The target is an HPr family phosphocarrier protein from Bacillus: MIEKQYTIIASTGFARAATLLVRAACKFHSHVFLLHQKKCVNLKNPPKSLIDVMSLGITPGTHIQIRAEGIDEEQALQTIENQVGRSGFIDSS

The starting antibody Fv, with heavy (HC) and light (LC) chains each numbered sequentially: VH: EVQLVQSGAEVKKPGASVKVSCKASGYTFTSYAIHWVRQAPGQGLEWIGGIEPQSGYTFYRRKFQGRVTMTADTSTSTVYMELSSLRSEDTAVYYCARDGDDNSPLPYWGQGTLVTVSS VL: DVQVTQSPSSLSASVGDRVTITCRSSESLDLGLVGEELSWYLHKPGKAPQLLIYEASNRASGVPDRFSGSGSGTDFTLTISSLQPEDFATYYCQQSQYLPYTFGQGTKVEIK

Every structure and binding outcome here is computed, with no experimental measurement behind it.

What does HC D101H + LC A60E do to binding of the target?

Prediction: Greatly reduced binding. In the starting design, our first template, HC D101 in CDR-H3 only grazes target R86, and LC A60 in CDR-L2 has no lasting contact. The variant cannot be placed confidently on the target. Such sparse contacts do not explain the loss or show which mutation causes it, and both are dropped.

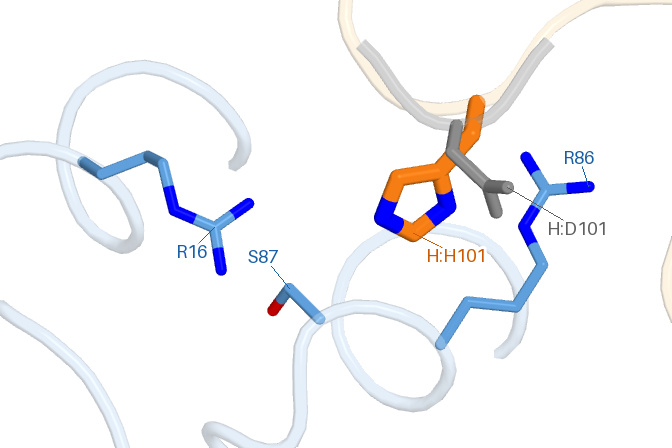
HC D101H near target R16, R86 and S87, with the old side chain gray, the new one orange and target residues blue. Only one of the repeated predictions is pictured each time, with dashes for its possible hydrogen bonds; the text follows the consensus of the predictions, so the two can differ.

Is HC S55T a gain-of-affinity mutation?

Prediction: No, it reduces the expected affinity. HC S55 in CDR-H2 rests against target Q78, and with threonine no reliable binding arrangement emerges. Threonine keeps the hydroxyl but adds a methyl group close to the backbone, which may crowd the contact or strain the loop. The serine stays.

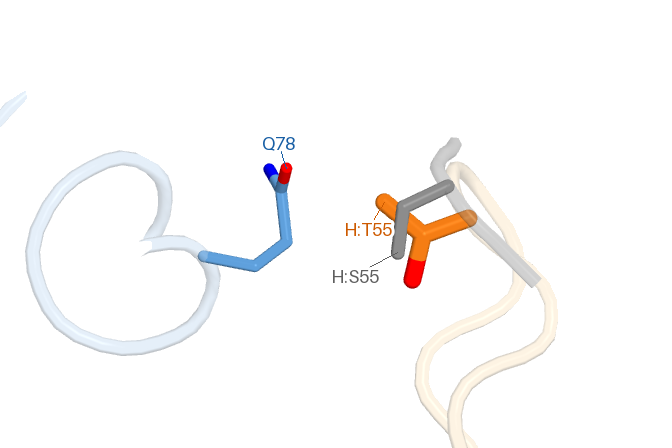
HC S55T beside target Q78.

What happens to binding when the antibody carries LC Y98D?

Prediction: Binding probably deteriorates sharply. LC Y98 in CDR-L3 brushes target C26 and K27, whereas the aspartate variant has no convincing position on the target. An acid near a lysine might look attractive, but a short carboxylate is costly to remove from water unless it pairs well. That is one possible reason, since the light contacts explain little. The template is unchanged.

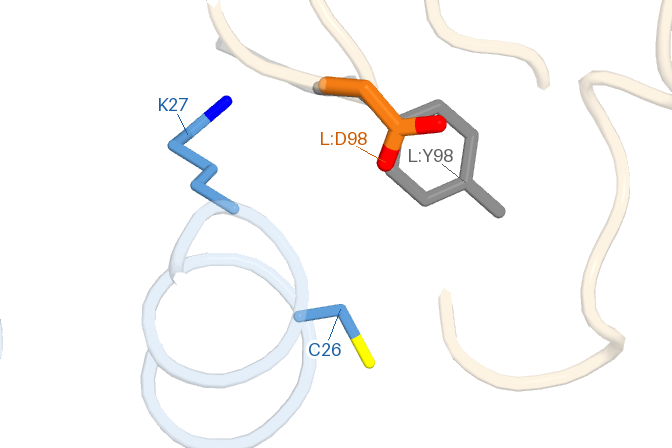
LC Y98D laid onto the earlier design's pose, with target C26 and K27.

Does HC N103L + LC L99Y improve binding, or is it a liability?

Prediction: It improves modelled binding greatly. HC N103 in CDR-H3 only skims target R23, while leucine settles against both L20 and R23, plausibly matching their hydrocarbon portions. In CDR-L3, LC Y99 keeps the old backbone-to-backbone hydrogen bond with target K27 and the packing against K27 and F28. Elsewhere, LC L31 lets go of target C26, and LC L33 of target L50. The new hydrophobic contact is an appealing explanation, but this step cannot separate the mutations. Both enter the template.

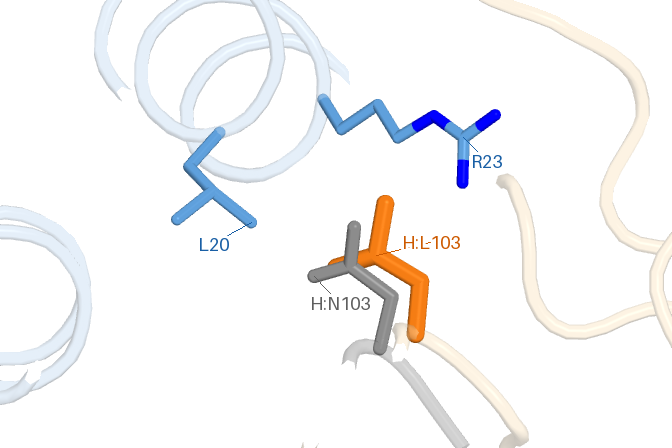
HC N103L with target L20 and R23.

Gain, loss or no change from HC Q54V?

Prediction: Essentially no change. Glutamine and valine at this CDR-H2 position both make only glancing contact with target Q78 and N82. The side chain seems too peripheral for its polarity to matter much, and the template keeps glutamine.

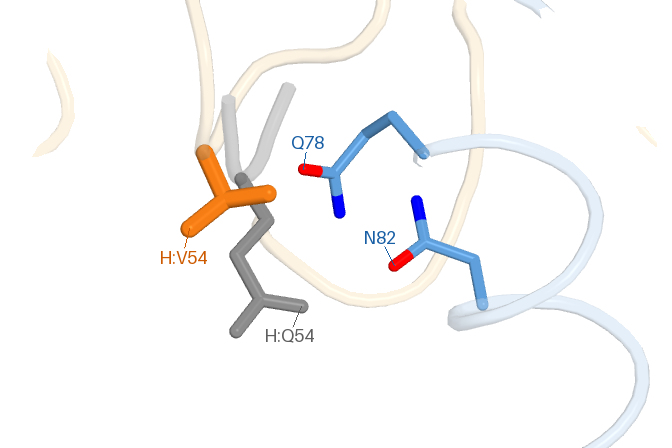
HC Q54V near target Q78 and N82.

What is the binding consequence of HC Y32W?

Prediction: Binding is about unaltered. HC Y32 in CDR-H1 lies against target R86, and tryptophan does the same. Either aromatic ring offers a flat surface suited to arginine, and the larger one apparently adds little. Tyrosine is retained.

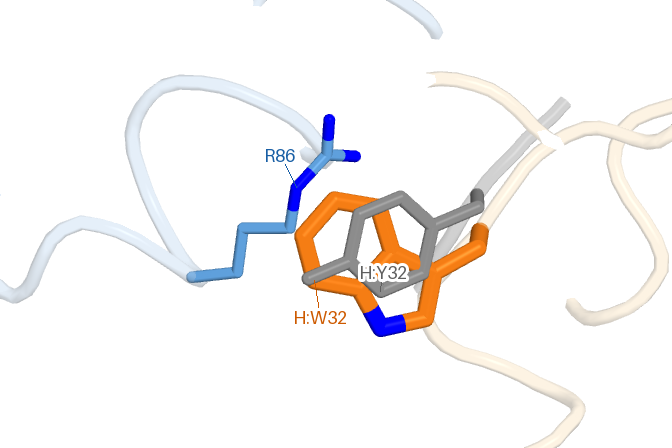
HC Y32W beside target R86.

Does HC Y32L + LC Y101F bring a gain in affinity?

Prediction: No, computed affinity falls steeply. HC L32 still touches target R86, but neighbouring HC S31 loses its backbone hydrogen bond to that arginine. In CDR-L3, removing the hydroxyl of LC Y101 ends a faint contact with target K27. Since tryptophan is tolerated at HC position 32, a ring may matter there, though the missing LC hydroxyl could also be responsible. Neither mutation is kept.

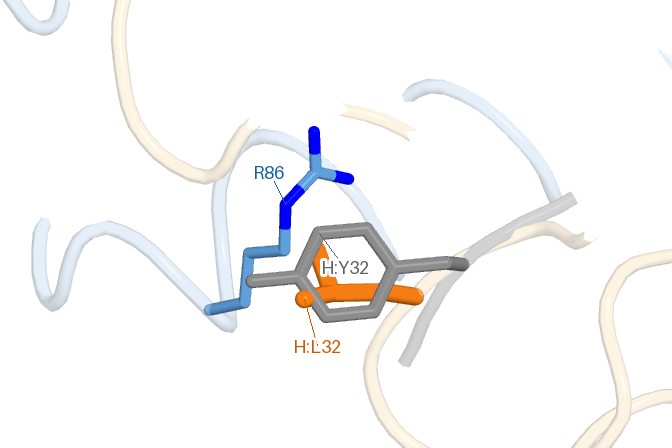
HC Y32L beside target R86.

How does binding respond to HC L103I + LC V34L?

Prediction: It probably deteriorates severely. HC I103 keeps contact with target R23 but loses L20. In CDR-L1, LC V34 sits against target V22, R23 and L50; leucine trades the R23 packing for T19 while preserving the backbone hydrogen bond to R23. HC T58 also loses its backbone hydrogen bond to target Q75. Both mutations conserve hydrophobicity, which suggests that shape matters at one or both sites. The template stands.

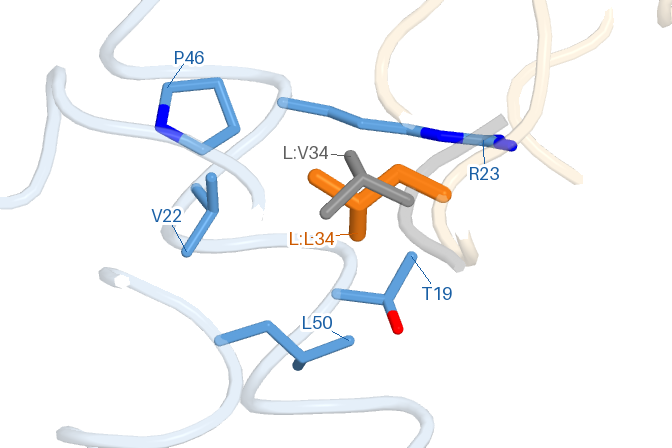
LC V34L among target T19, V22, R23, P46 and L50.

Is LC Y98R a help to binding or a liability?

Prediction: It improves expected binding. In the current template LC Y98 leans on target C26, while arginine only grazes C26 and K27, so the contacts do not explain the gain. Nor does simple charge pairing with target K27, which would favor the aspartate that fares so poorly here. LC R98 joins the template.

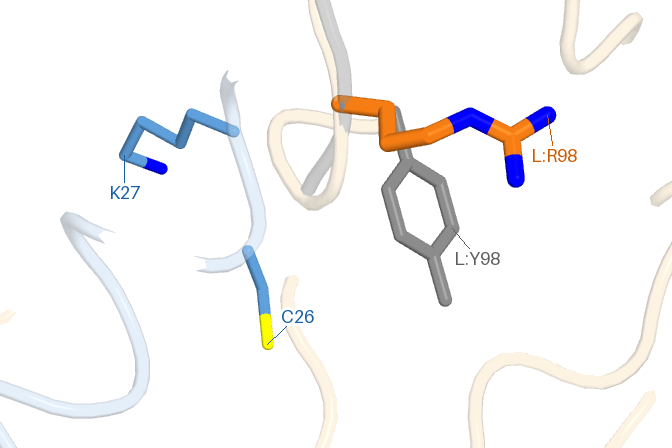
LC Y98R with target C26 and K27.

Gain, loss or no change from HC Y57I + HC S104N + LC Q97L?

Prediction: Gain. In CDR-H2, HC I57 stays against target Q75 and Q78 but gives up tyrosine's hydrogen bond and packing with E74. HC N104 in CDR-H3 just reaches target R23, where serine had no stable contact. LC L97 in CDR-L3 nestles against target C26, a reasonable nonpolar match, whereas glutamine only brushed C26 and K27.

The antibody also shifts on the target. Target R86 leaves HC Y32 and the HC G100 backbone to form hydrogen bonds with HC Q54 and the HC T30 backbone. Target R16 loses a backbone hydrogen bond from HC D101 and gains packing from HC D102. No single mutation can take the credit, and all three pass into the template.

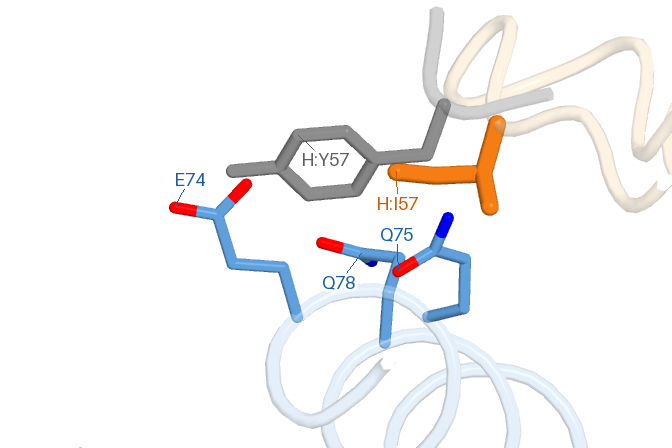
HC Y57I with target E74, Q75 and Q78.

What does HC L103V mean for binding of the target?

Prediction: Reduced binding. HC L103 now reaches target R23, A24, K27 and Q83, and valine retains only R23. The shorter, beta-branched side chain probably cannot fill the same space. Target R86 returns to HC Y32 and HC G100, HC E52 loses its packing against target T79, and LC V34 regains a backbone hydrogen bond to target R23. Leucine stays.

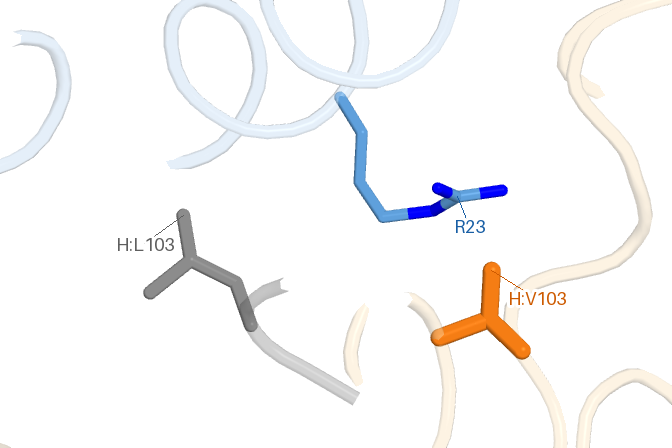
HC L103V beside target R23, with the old binder laid onto the new pose.

Does HC Q54Y raise affinity?

Prediction: No, modelled affinity is about the same. Tyrosine gives up glutamine's hydrogen bond to target R86 and merely skims N82, while LC E37 loses its salt bridge with target K27. The contacts do not show why these losses cost so little, though the result echoes the earlier tolerance of valine. The template keeps HC Q54.

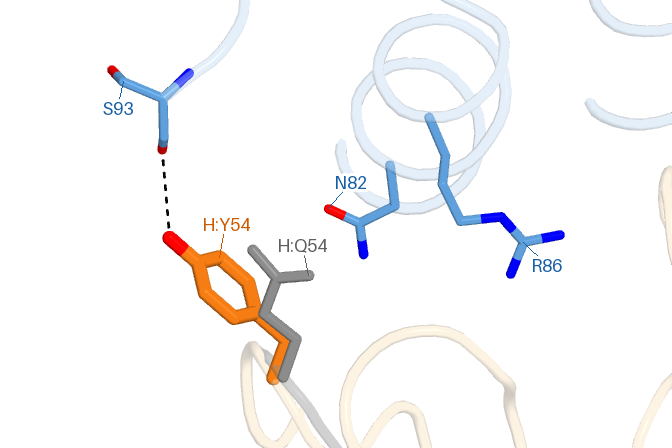
HC Q54Y with target N82, R86 and S93.

What happens to binding with HC E52D + HC L103S?

Prediction: It probably deteriorates. HC E52 in CDR-H2 hydrogen-bonds to target T79 and N82 and rests against T79; the shorter aspartate bonds to Q78 and N82 instead. HC S103 holds on to target R23 but loses A24, K27 and Q83. Among other changes, target R86 exchanges its hydrogen bonds with HC T30 and HC Q54 for packing against HC Y32, and LC V34 replaces LC L31 against target V22. Lost reach at either mutated site could account for the decline, and neither mutation is adopted.

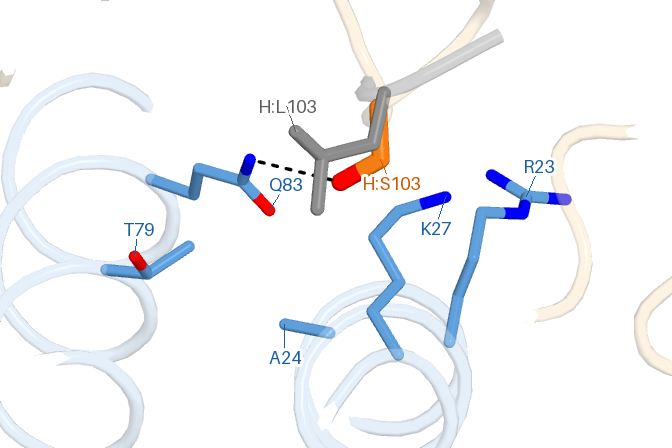
HC L103S with target R23, A24, K27, T79 and Q83.

Does HC E52T + LC L33Y + LC Y99W improve binding, or is it a liability?

Prediction: It is a major liability. HC T52 has no persistent contact, so the hydrogen bonds to target T79 and N82 vanish. LC Y33 in CDR-L1 still meets target L50, and LC W99 preserves the backbone bond to target K27 and the packing against K27 and F28. Target R86 again swaps HC T30 and HC Q54 for HC Y32, and LC R98 is no longer close to the like-charged target K44. Losing the glutamate is the most visible suspect, although the bulkier LC residues may contribute. The template is unchanged.

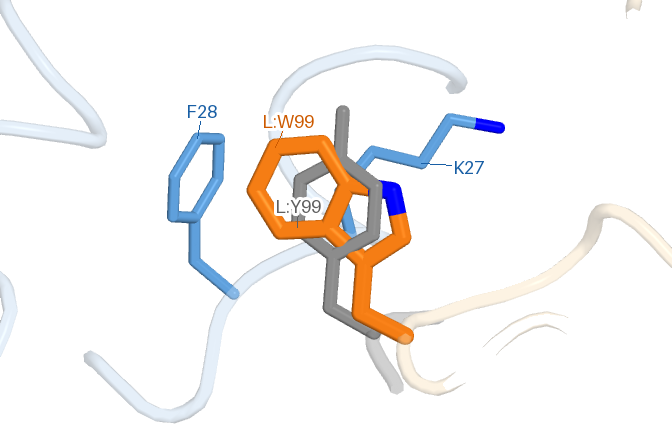
LC Y99W with target K27 and F28.

Gain, loss or no change from HC L103I + LC S96L + LC Y99N?

Prediction: Loss. HC I103 reduces leucine's broad contact to a light touch on target R23. In CDR-L3, LC L96 loses serine's backbone hydrogen bond to target K27. LC N99 stays against target K27 and bonds to the backbones of C26 and K27, but leaves F28. HC E52 abandons target T79 and N82 for a salt bridge with K27, while HC I57 picks up target F28 and HC F59 meets target K27. These new contacts apparently fail to make up for the old, and the mutations are discarded.

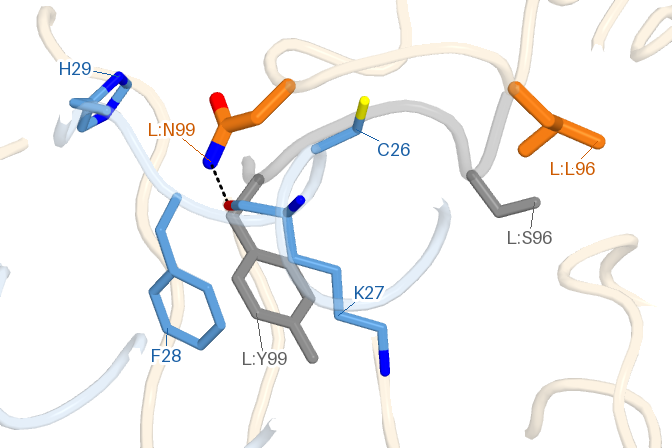
LC Y99N + LC S96L with target C26, K27, F28 and H29.

The best design overall carries HC Y57I + HC N103L + HC S104N + LC Q97L + LC Y98R + LC L99Y. It is predicted to bind far better than the starting antibody, with a confidently modelled interface.

Its sequence is: VH: EVQLVQSGAEVKKPGASVKVSCKASGYTFTSYAIHWVRQAPGQGLEWIGGIEPQSGITFYRRKFQGRVTMTADTSTSTVYMELSSLRSEDTAVYYCARDGDDLNPLPYWGQGTLVTVSS VL: DVQVTQSPSSLSASVGDRVTITCRSSESLDLGLVGEELSWYLHKPGKAPQLLIYEASNRASGVPDRFSGSGSGTDFTLTISSLQPEDFATYYCQQSLRYPYTFGQGTKVEIK

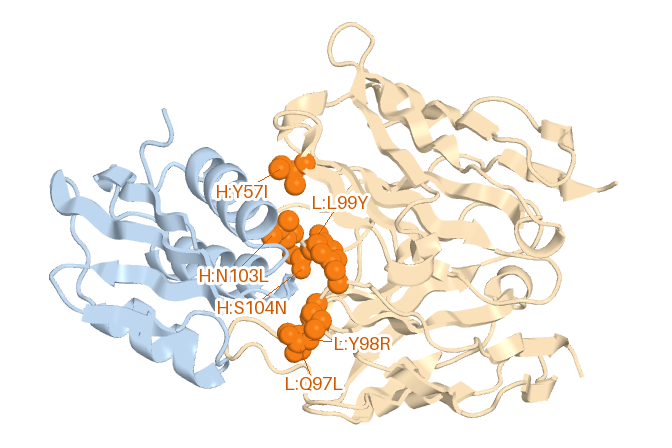
The whole final complex, with the target pale blue, the binder pale orange and side chains that differ from the start as orange spheres.

The predictions favor a binder that meets the target's R23 and K27 helix with both charge and hydrophobic shape. LC E37 and LC E55 supply salt bridges, while HC L103 lies across target R23, A24, K27 and Q83. Leucine is the preferred residue among those tried there: valine alone lowers predicted binding, as does every combination containing isoleucine or serine. Nearby, the best design sets LC L97 against target C26 and aromatic LC Y99 against target K27 and F28, with LC S96 and LC Y101 hydrogen-bonding to that lysine. Nonpolar LC L31 and LC L33 cover target V22, P46 and L50.

Along the target's Q75 to R86 helix, the models favor a long acidic HC E52 reaching target T79 and N82, a small HC S55 beside target Q78, and HC I57 against target Q75 and Q78, though the evidence for the glutamate and isoleucine comes from combined mutations. HC position 54 is tolerant, and HC position 32 accepts tyrosine or tryptophan in the earlier pose. At LC position 98, the predictions prefer arginine and argue strongly against aspartate. They also discourage shortening HC E52 or HC L103, or putting a beta-branched side chain at HC position 55 or 103, however conservative the swap looks.